Engineer: The site on this DUF192 domain-containing protein, from a Deltaproteobacteria bacterium, mixes aromatic rings, arginines and exposed backbone. How can a minibinder cover the greasy parts while satisfying the polar ones?

Target: MTGFCLRALGLLLTGCAGAEPPASVPSASEPMTCVQRVQQSGIRPRRNEPSGPQKDLPTVVLTVGTVDVVAEVADDPSKRAFGLMFRDALAPDAGMVFVYPSPRPLSFWMRNTCLPLSIAYLDASGRIVSIADMTPLAEQGVPSGSSAQYALEMEQGWFARKGVSVGDSIVGLPPASTY

Starting binder: DGKYRFLFRLDIRDDGEGTINDLDYIYYLALKLRNNADTMSKEEAKEIAEEMKEVADDDDDKIHIYPLR

Backbone model:
């Protein structure tokens, strides 16, 4: 840095003369946030939809193959509806488990969801019945194919990299949700 | 008093065209009506009910709302 920031203070003390950006402007190289990407996407917000990521969800440790996962738990309609919307990152081996009252056909979308994700659909016993990759911001549903009671979202490709396949069981799942 | 019956039967067509995220959103709105029945204005409740119908009527969602008797 060739001294730009070092001298702005001394010059501007005398008069704020027409140059009004902050002396320490933010770096122009910061990546766009998911909130910003959604705002630029033309997706119409719903009146009661959040404008940022949900926070403070409880977590559970799931055993998936030979790997432990820290999963945020979405076990009510609000938490499930909003999921990982607006998130900019997941920690390594972190994800979200969606919990339903009973098995049913499921179909998840990526509305407002910028992270590239894979989804594993699980039956009531915790057995994986299907795995699929999901495209960021896509609103086309990704179906479970058969009835599922749980869905686990992880970073895209995570299941393949960990050697996790359809037919494998996940241990530690929360109980069936009330709603 | 607020005997508002929001016990709705919600169907998604079993052809895989709707998303569970929309069903969950509609349930979220229904619970919002129930949990705030004592403090919510009639206008606010109407707006939420209208949004529930709009989401259910979306071309891609295939959700049917049936009020209980």

Analyst: The binder lays its first helix across the site, while its second meets the target loop bearing Arg46, Arg47 and Asn48. However reasonable they look, all the structures and binding effects here are computed, not measured.

Engineer: The first step replaces binder residues with D22G, R34A and D61G. What happens?

Analyst: A large predicted loss, so the start remains the baseline. Asp22's salt bridge to target Arg46 and Arg34's hydrogen bond to target Tyr179 are removed, and glycine may loosen the helix. No reliable pose emerges to distinguish these causes.

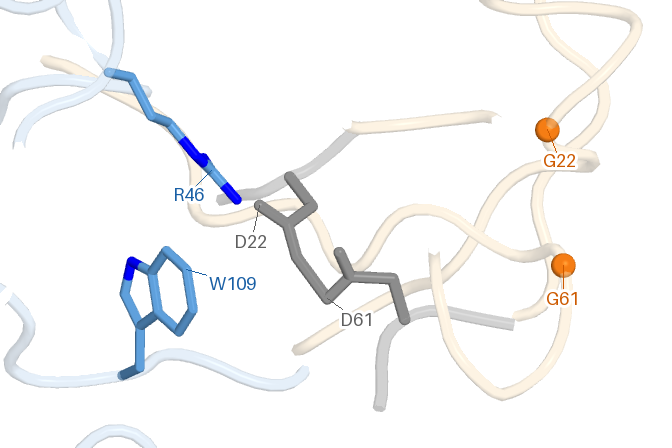
D22G and D61G on the earlier pose near target Arg46 and Trp109, with old side chains gray, new ones orange and target residues blue. The close-ups each come from a single predicted structure, whose polar contacts are dashed; only those that persist from model to model count as bonds in the text.

Engineer: What about T19I, N21Q and D22K?

Analyst: The modelled interaction gets stronger, and all three enter the baseline. Loop residue Ile19 keeps threonine's contact with target Trp109 and adds Gly141. The longer Gln21 still hydrogen-bonds to Trp109's backbone, but also reaches target Arg80's backbone and Phe108. Lys22 trades the salt bridge for contact with Trp109. Better coverage of this aromatic patch may explain their joint gain.

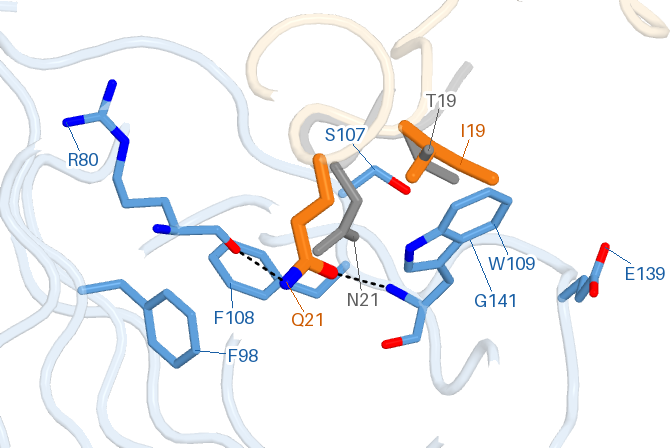
N21Q and T19I beside target Arg80, Phe108, Trp109 and Gly141.

Engineer: And G18T, I20Q and Y28F?

Analyst: Predicted binding is about unchanged, so none is kept. Gln20 gives up target Arg104 but, like isoleucine, nestles against Tyr100, Leu106 and Phe108 and pairs backbones with Ser107. Phe28 loses touch with target Asn48, while binder Asp58 gains a salt bridge to Arg46.

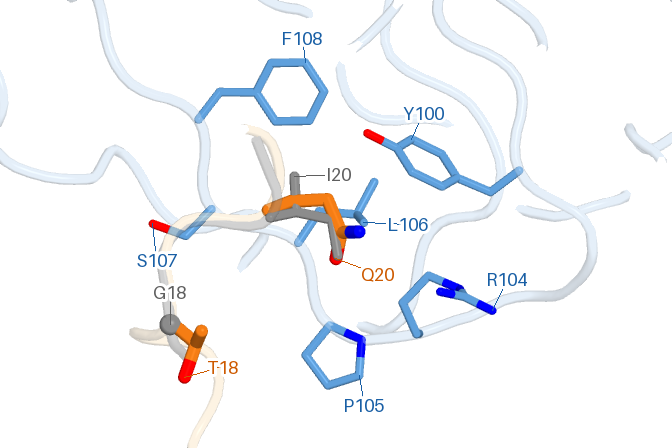
I20Q and G18T near target Tyr100, Leu106, Ser107 and Phe108.

Engineer: How do E17G, I20D and R34N fare?

Analyst: They are predicted to impair binding. Asp20 holds target Ser107 but leaves Tyr100 and Arg104, and Asn34 drops the bond to target Tyr179. A short, charged side chain probably suits this largely hydrophobic pocket poorly.

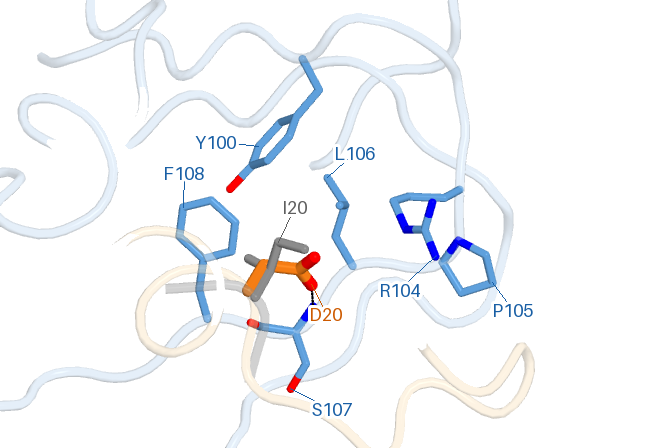
I20D among target Tyr100, Arg104, Leu106 and Phe108.

Engineer: Suppose we combine G18T, I20E and R34N.

Analyst: The predicted loss is large. Glu20 abandons the pocket and its backbone bond, touching only target Pro105. Thr18 bonds to Pro105's backbone, apparently too little compensation, and the Tyr179 bond again goes.

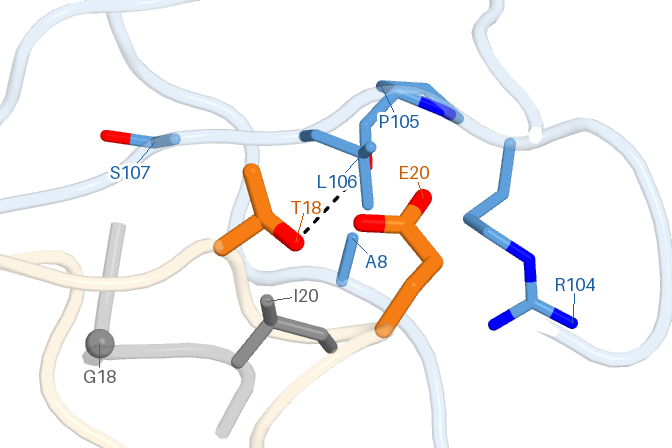
I20E and G18T near target Pro105, Leu106 and Ser107, with the old binder laid onto the new pose.

Engineer: What follows from D24M, K32Q and E51W?

Analyst: A far weaker modelled interaction, with no dependable placement. In the baseline, first-helix Asp24 forms a salt bridge with target Arg80 and a hydrogen bond with Tyr100, neither of which methionine can reproduce. Lys32 and Glu51 also bond to target Asn48, so several polar links are disturbed together.

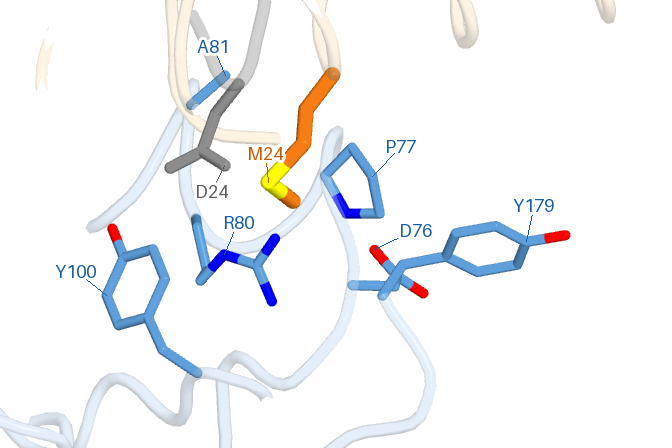
D24M on the earlier pose, beside target Pro77, Arg80 and Tyr100.

Engineer: Take I12Y, G18T and D24V.

Analyst: These are predicted to impair binding severely, leaving the pose uncertain. Valine lacks Asp24's carboxylate, a likely cause. Strand residue Ile12 has no lasting target contact, though tyrosine there could disturb the binder's fold.

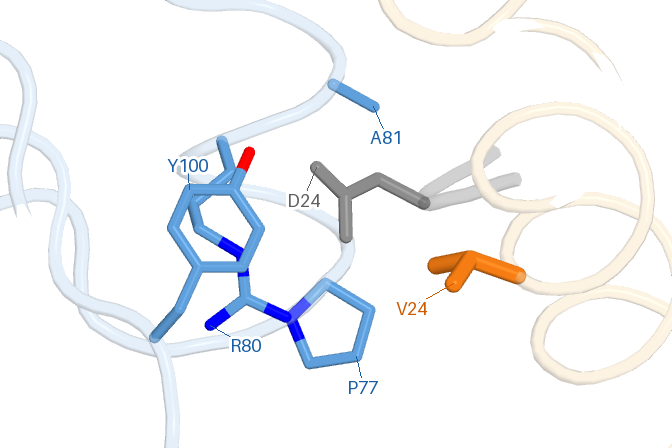
D24V on the earlier pose, near target Arg80, Ala81 and Tyr100.

Engineer: And Q21V, D24K and E51L?

Analyst: Another large predicted loss without a trustworthy pose. Lys24 would bring positive charge toward target Arg80, while Val21 and Leu51 cannot make their predecessors' side-chain hydrogen bonds.

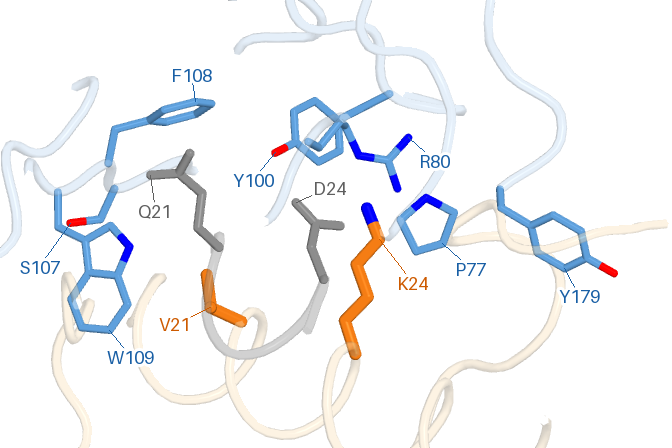
Q21V and D24K on the earlier pose, near target Arg80, Tyr100 and Trp109.

Engineer: What do I20Y, E51P and D58Q do?

Analyst: The modelled interaction gets much weaker. The binder shifts, Tyr20 loses target Phe108 and Ser107, and Ile19 leaves target Trp109. Pro51 forfeits the bonds to target Arg47 and Asn48 and may distort the second helix. Gln58's new bond to target Glu139 seems not to compensate.

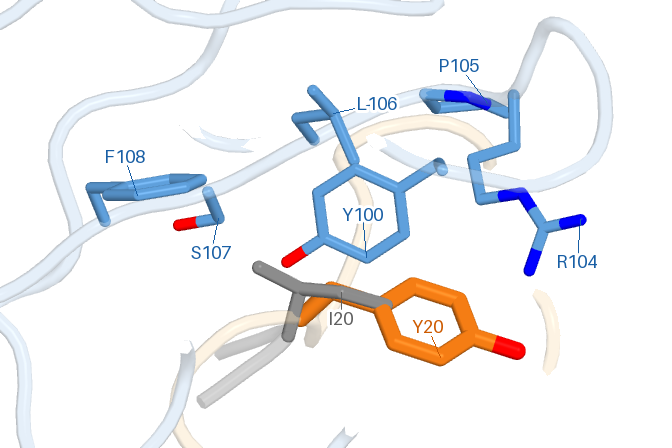
I20Y beside target Tyr100, Arg104, Leu106 and Phe108.

Engineer: Consider Y28F, D58E and D61I.

Analyst: A predicted gain, and this becomes the baseline. Phe28 rests against target Asn48, Pro77, Ser78 and Phe82 as tyrosine does, so the hydroxyl looks dispensable. Glu58 makes a salt bridge to target Arg46 that the previous baseline's shorter aspartate lacks, while Ile61 stays off the interface. The bridge is a plausible contributor, but no replacement is isolated.

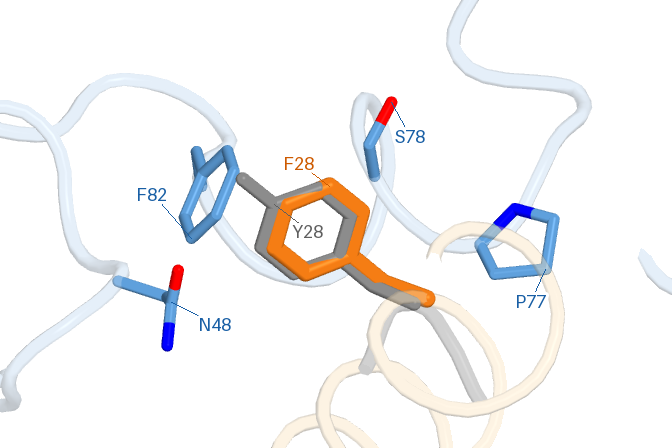
Y28F against target Asn48, Pro77, Ser78 and Phe82.

Engineer: What comes of I20Q, L23I and N35K?

Analyst: No appreciable predicted change, and the baseline stands. Gln20 again preserves the pocket contacts except target Arg104, suggesting that a neutral polar side chain can fit. Ile23 sheds only a marginal contact with Arg104, and position 35 stays clear of the target.

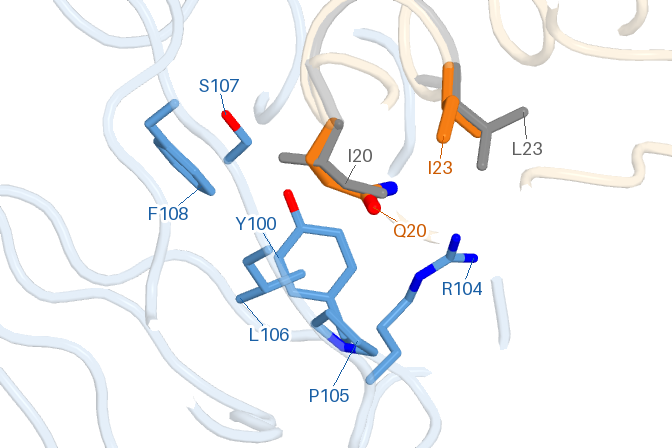
I20Q and L23I near target Tyr100, Arg104, Leu106 and Phe108.

Engineer: How about I19L, I20L and E51D?

Analyst: Conservative as they look, they bring a large predicted loss. Leu19 leaves target Trp109 and Gly141, and Leu20 loses Arg104, Phe108 and the Ser107 bond. Asp51 still engages target Asn48, but binder Asp14's salt bridge to Arg104 disappears. Side-chain shape seems to matter beyond greasiness.

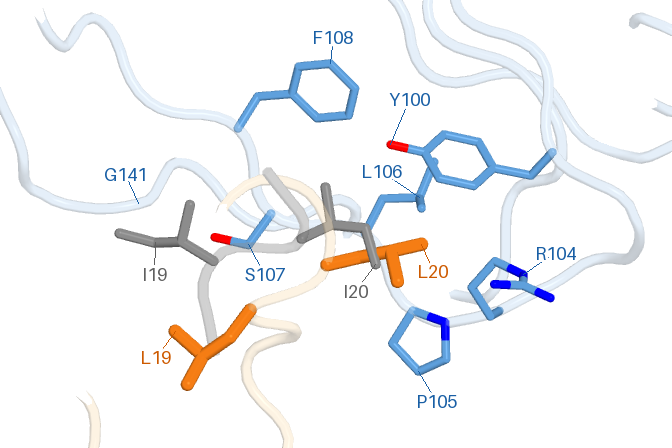
I20L and I19L near target Leu106, Ser107, Phe108 and Gly141.

Engineer: And I20L with F28A and K32L?

Analyst: They are predicted to impair binding sharply. Leu20 again misses target Phe108 and Ser107. Ala28 is too small to reach target Phe82 and Asn48, and Leu32 cannot replace lysine's hydrogen bond to Asn48. Both ends of the helix lose contacts.

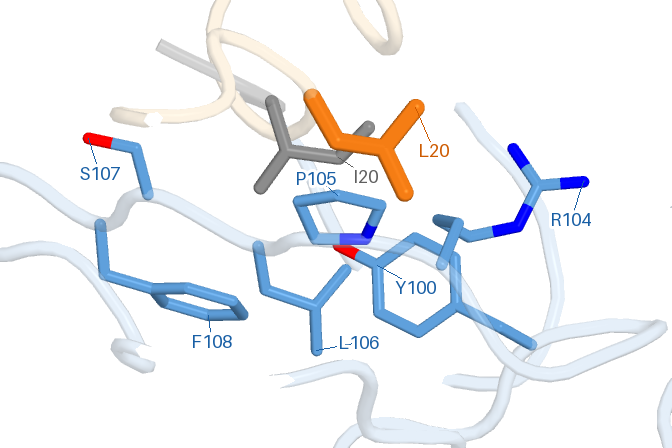
I20L near target Tyr100, Leu106, Ser107 and Phe108.

Engineer: What is the result of Q21H, K22D and K46E?

Analyst: The modelled interaction gets weaker. Asp22 restores the salt bridge to target Arg46 where lysine faces a like charge, but His21 lacks glutamine's bonds to the target backbone. Ile19's contacts and Ile20's backbone bond also go, probably outweighing the bridge. Binder position 46 remains outside the interface.

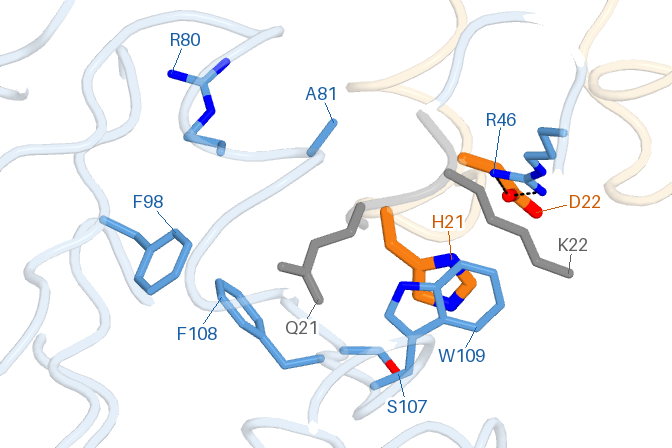
Q21H and K22D near target Arg46, Arg80 and Trp109.

Engineer: Now I20Y, Y27L and K32L?

Analyst: Predicted binding falls steeply. Tyr20 keeps the target Ser107 bond and adds one to Arg104, yet again misses Phe108, perhaps through its bulk. Leu27 preserves contact with target Pro77, but Leu32 loses the Asn48 bond and binder Asp14 loses its salt bridge.

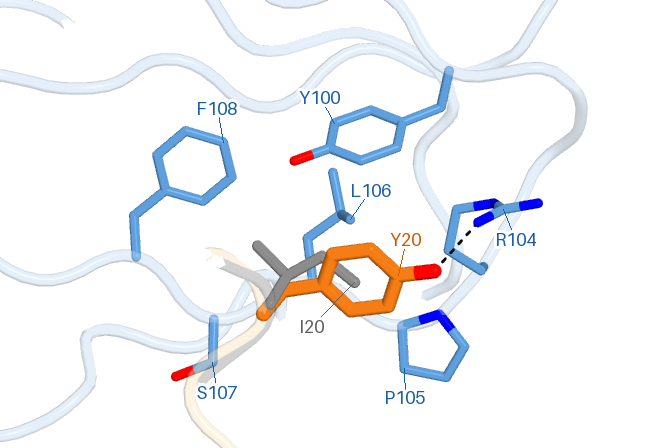
I20Y near target Tyr100, Arg104, Ser107 and Phe108.

Engineer: What about I19F, Q21I and Y25F?

Analyst: A large predicted loss. Phe19 slips off target Trp109 and Gly141. Ile21 and Phe25 retain their packing but lose hydrogen bonds to the target backbone, at Arg80 and Trp109 for the former and Asn48 for the latter. Ile20's backbone bond goes too, suggesting that packing alone is insufficient.

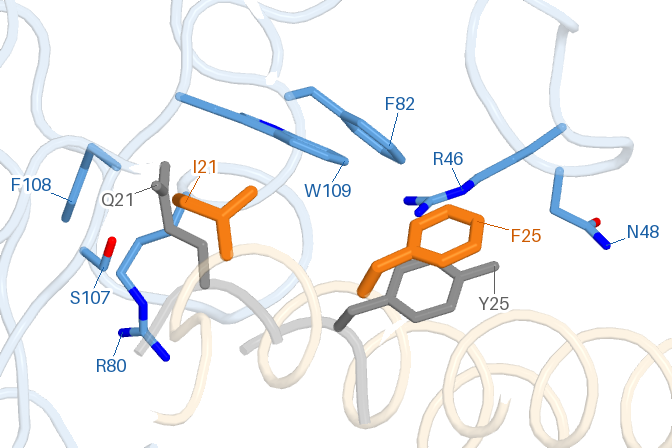
Y25F and Q21I near target Asn48, Arg80, Phe82 and Trp109.

Engineer: How do D24E, F28Y and E47K compare?

Analyst: The modelled interaction is far weaker. The pose shifts, and Glu24 keeps the target Arg80 bridge but loses Tyr100 and Pro77, so length probably matters alongside charge. Tyr28 bonds to target Asn48's backbone but leaves Pro77, and binder Lys47 approaches the similarly charged target Arg47.

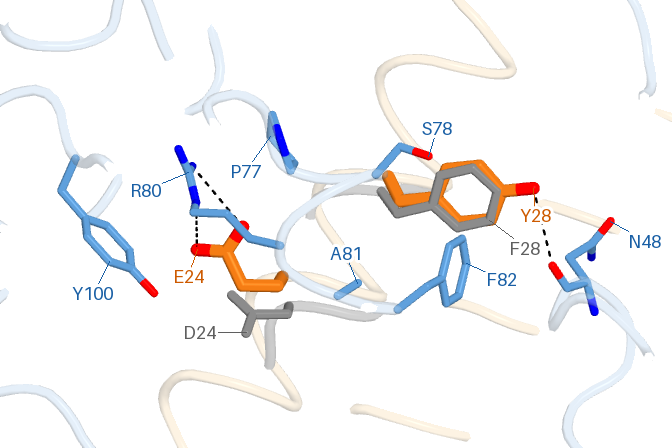
D24E and F28Y near target Asn48, Pro77, Arg80 and Tyr100, with the old binder laid onto the new pose.

Engineer: And I20E, K22D and F28Y?

Analyst: They are predicted to impair binding greatly, despite new salt bridges from Glu20 to target Arg104 and Asp22 to target Arg46. Tyr28 again leaves target Pro77, and Asp24 loses its packing against Tyr100. The contacts explain the size poorly, although burying Glu20's charge may be costly.

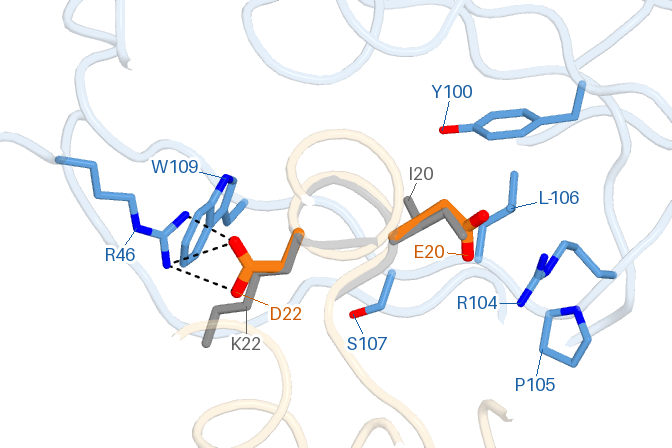
I20E and K22D near target Arg46, Tyr100, Arg104 and Trp109.

Engineer: Which design comes out best overall?

Analyst: The one carrying T19I, N21Q, D22K, Y28F, D58E and D61I. It has a confidently modelled interface and a large predicted gain over the start.

Final binder: DGKYRFLFRLDIRDDGEGIIQKLDYIYFLALKLRNNADTMSKEEAKEIAEEMKEVADEDDIKIHIYPLR

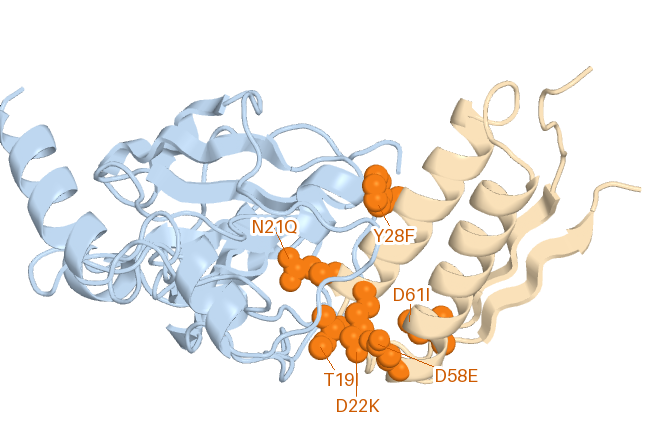
The final complex, with the target pale blue, the binder pale orange and side chains that differ from the start as orange spheres.

Engineer: So what does this target want from a binder?

Analyst: The predictions favor a first helix combining fitted packing with precise polar bonds, though grouped replacements make each preference an inference. Binder Ile19 and Gln21 cover target Trp109, with glutamine also bonding to exposed backbone. Position 20 suits isoleucine, or glutamine, reaching target Phe108 and pairing backbones with Ser107. Asp24 fits between target Arg80 and Tyr100, while Tyr25 and Phe28 supply rings against target Phe82. Binder Lys32 and Glu51 hydrogen-bond to target Asn48, and Asp14 and Glu58 pair with target Arg104 and Arg46.

The predictions argue against acids, leucine or tyrosine at binder position 20, replacing Asp24, shrinking Phe28, and trading hydrogen-bonding side chains for purely greasy ones. An extra salt bridge is not expected to rescue a design that disturbs this fit.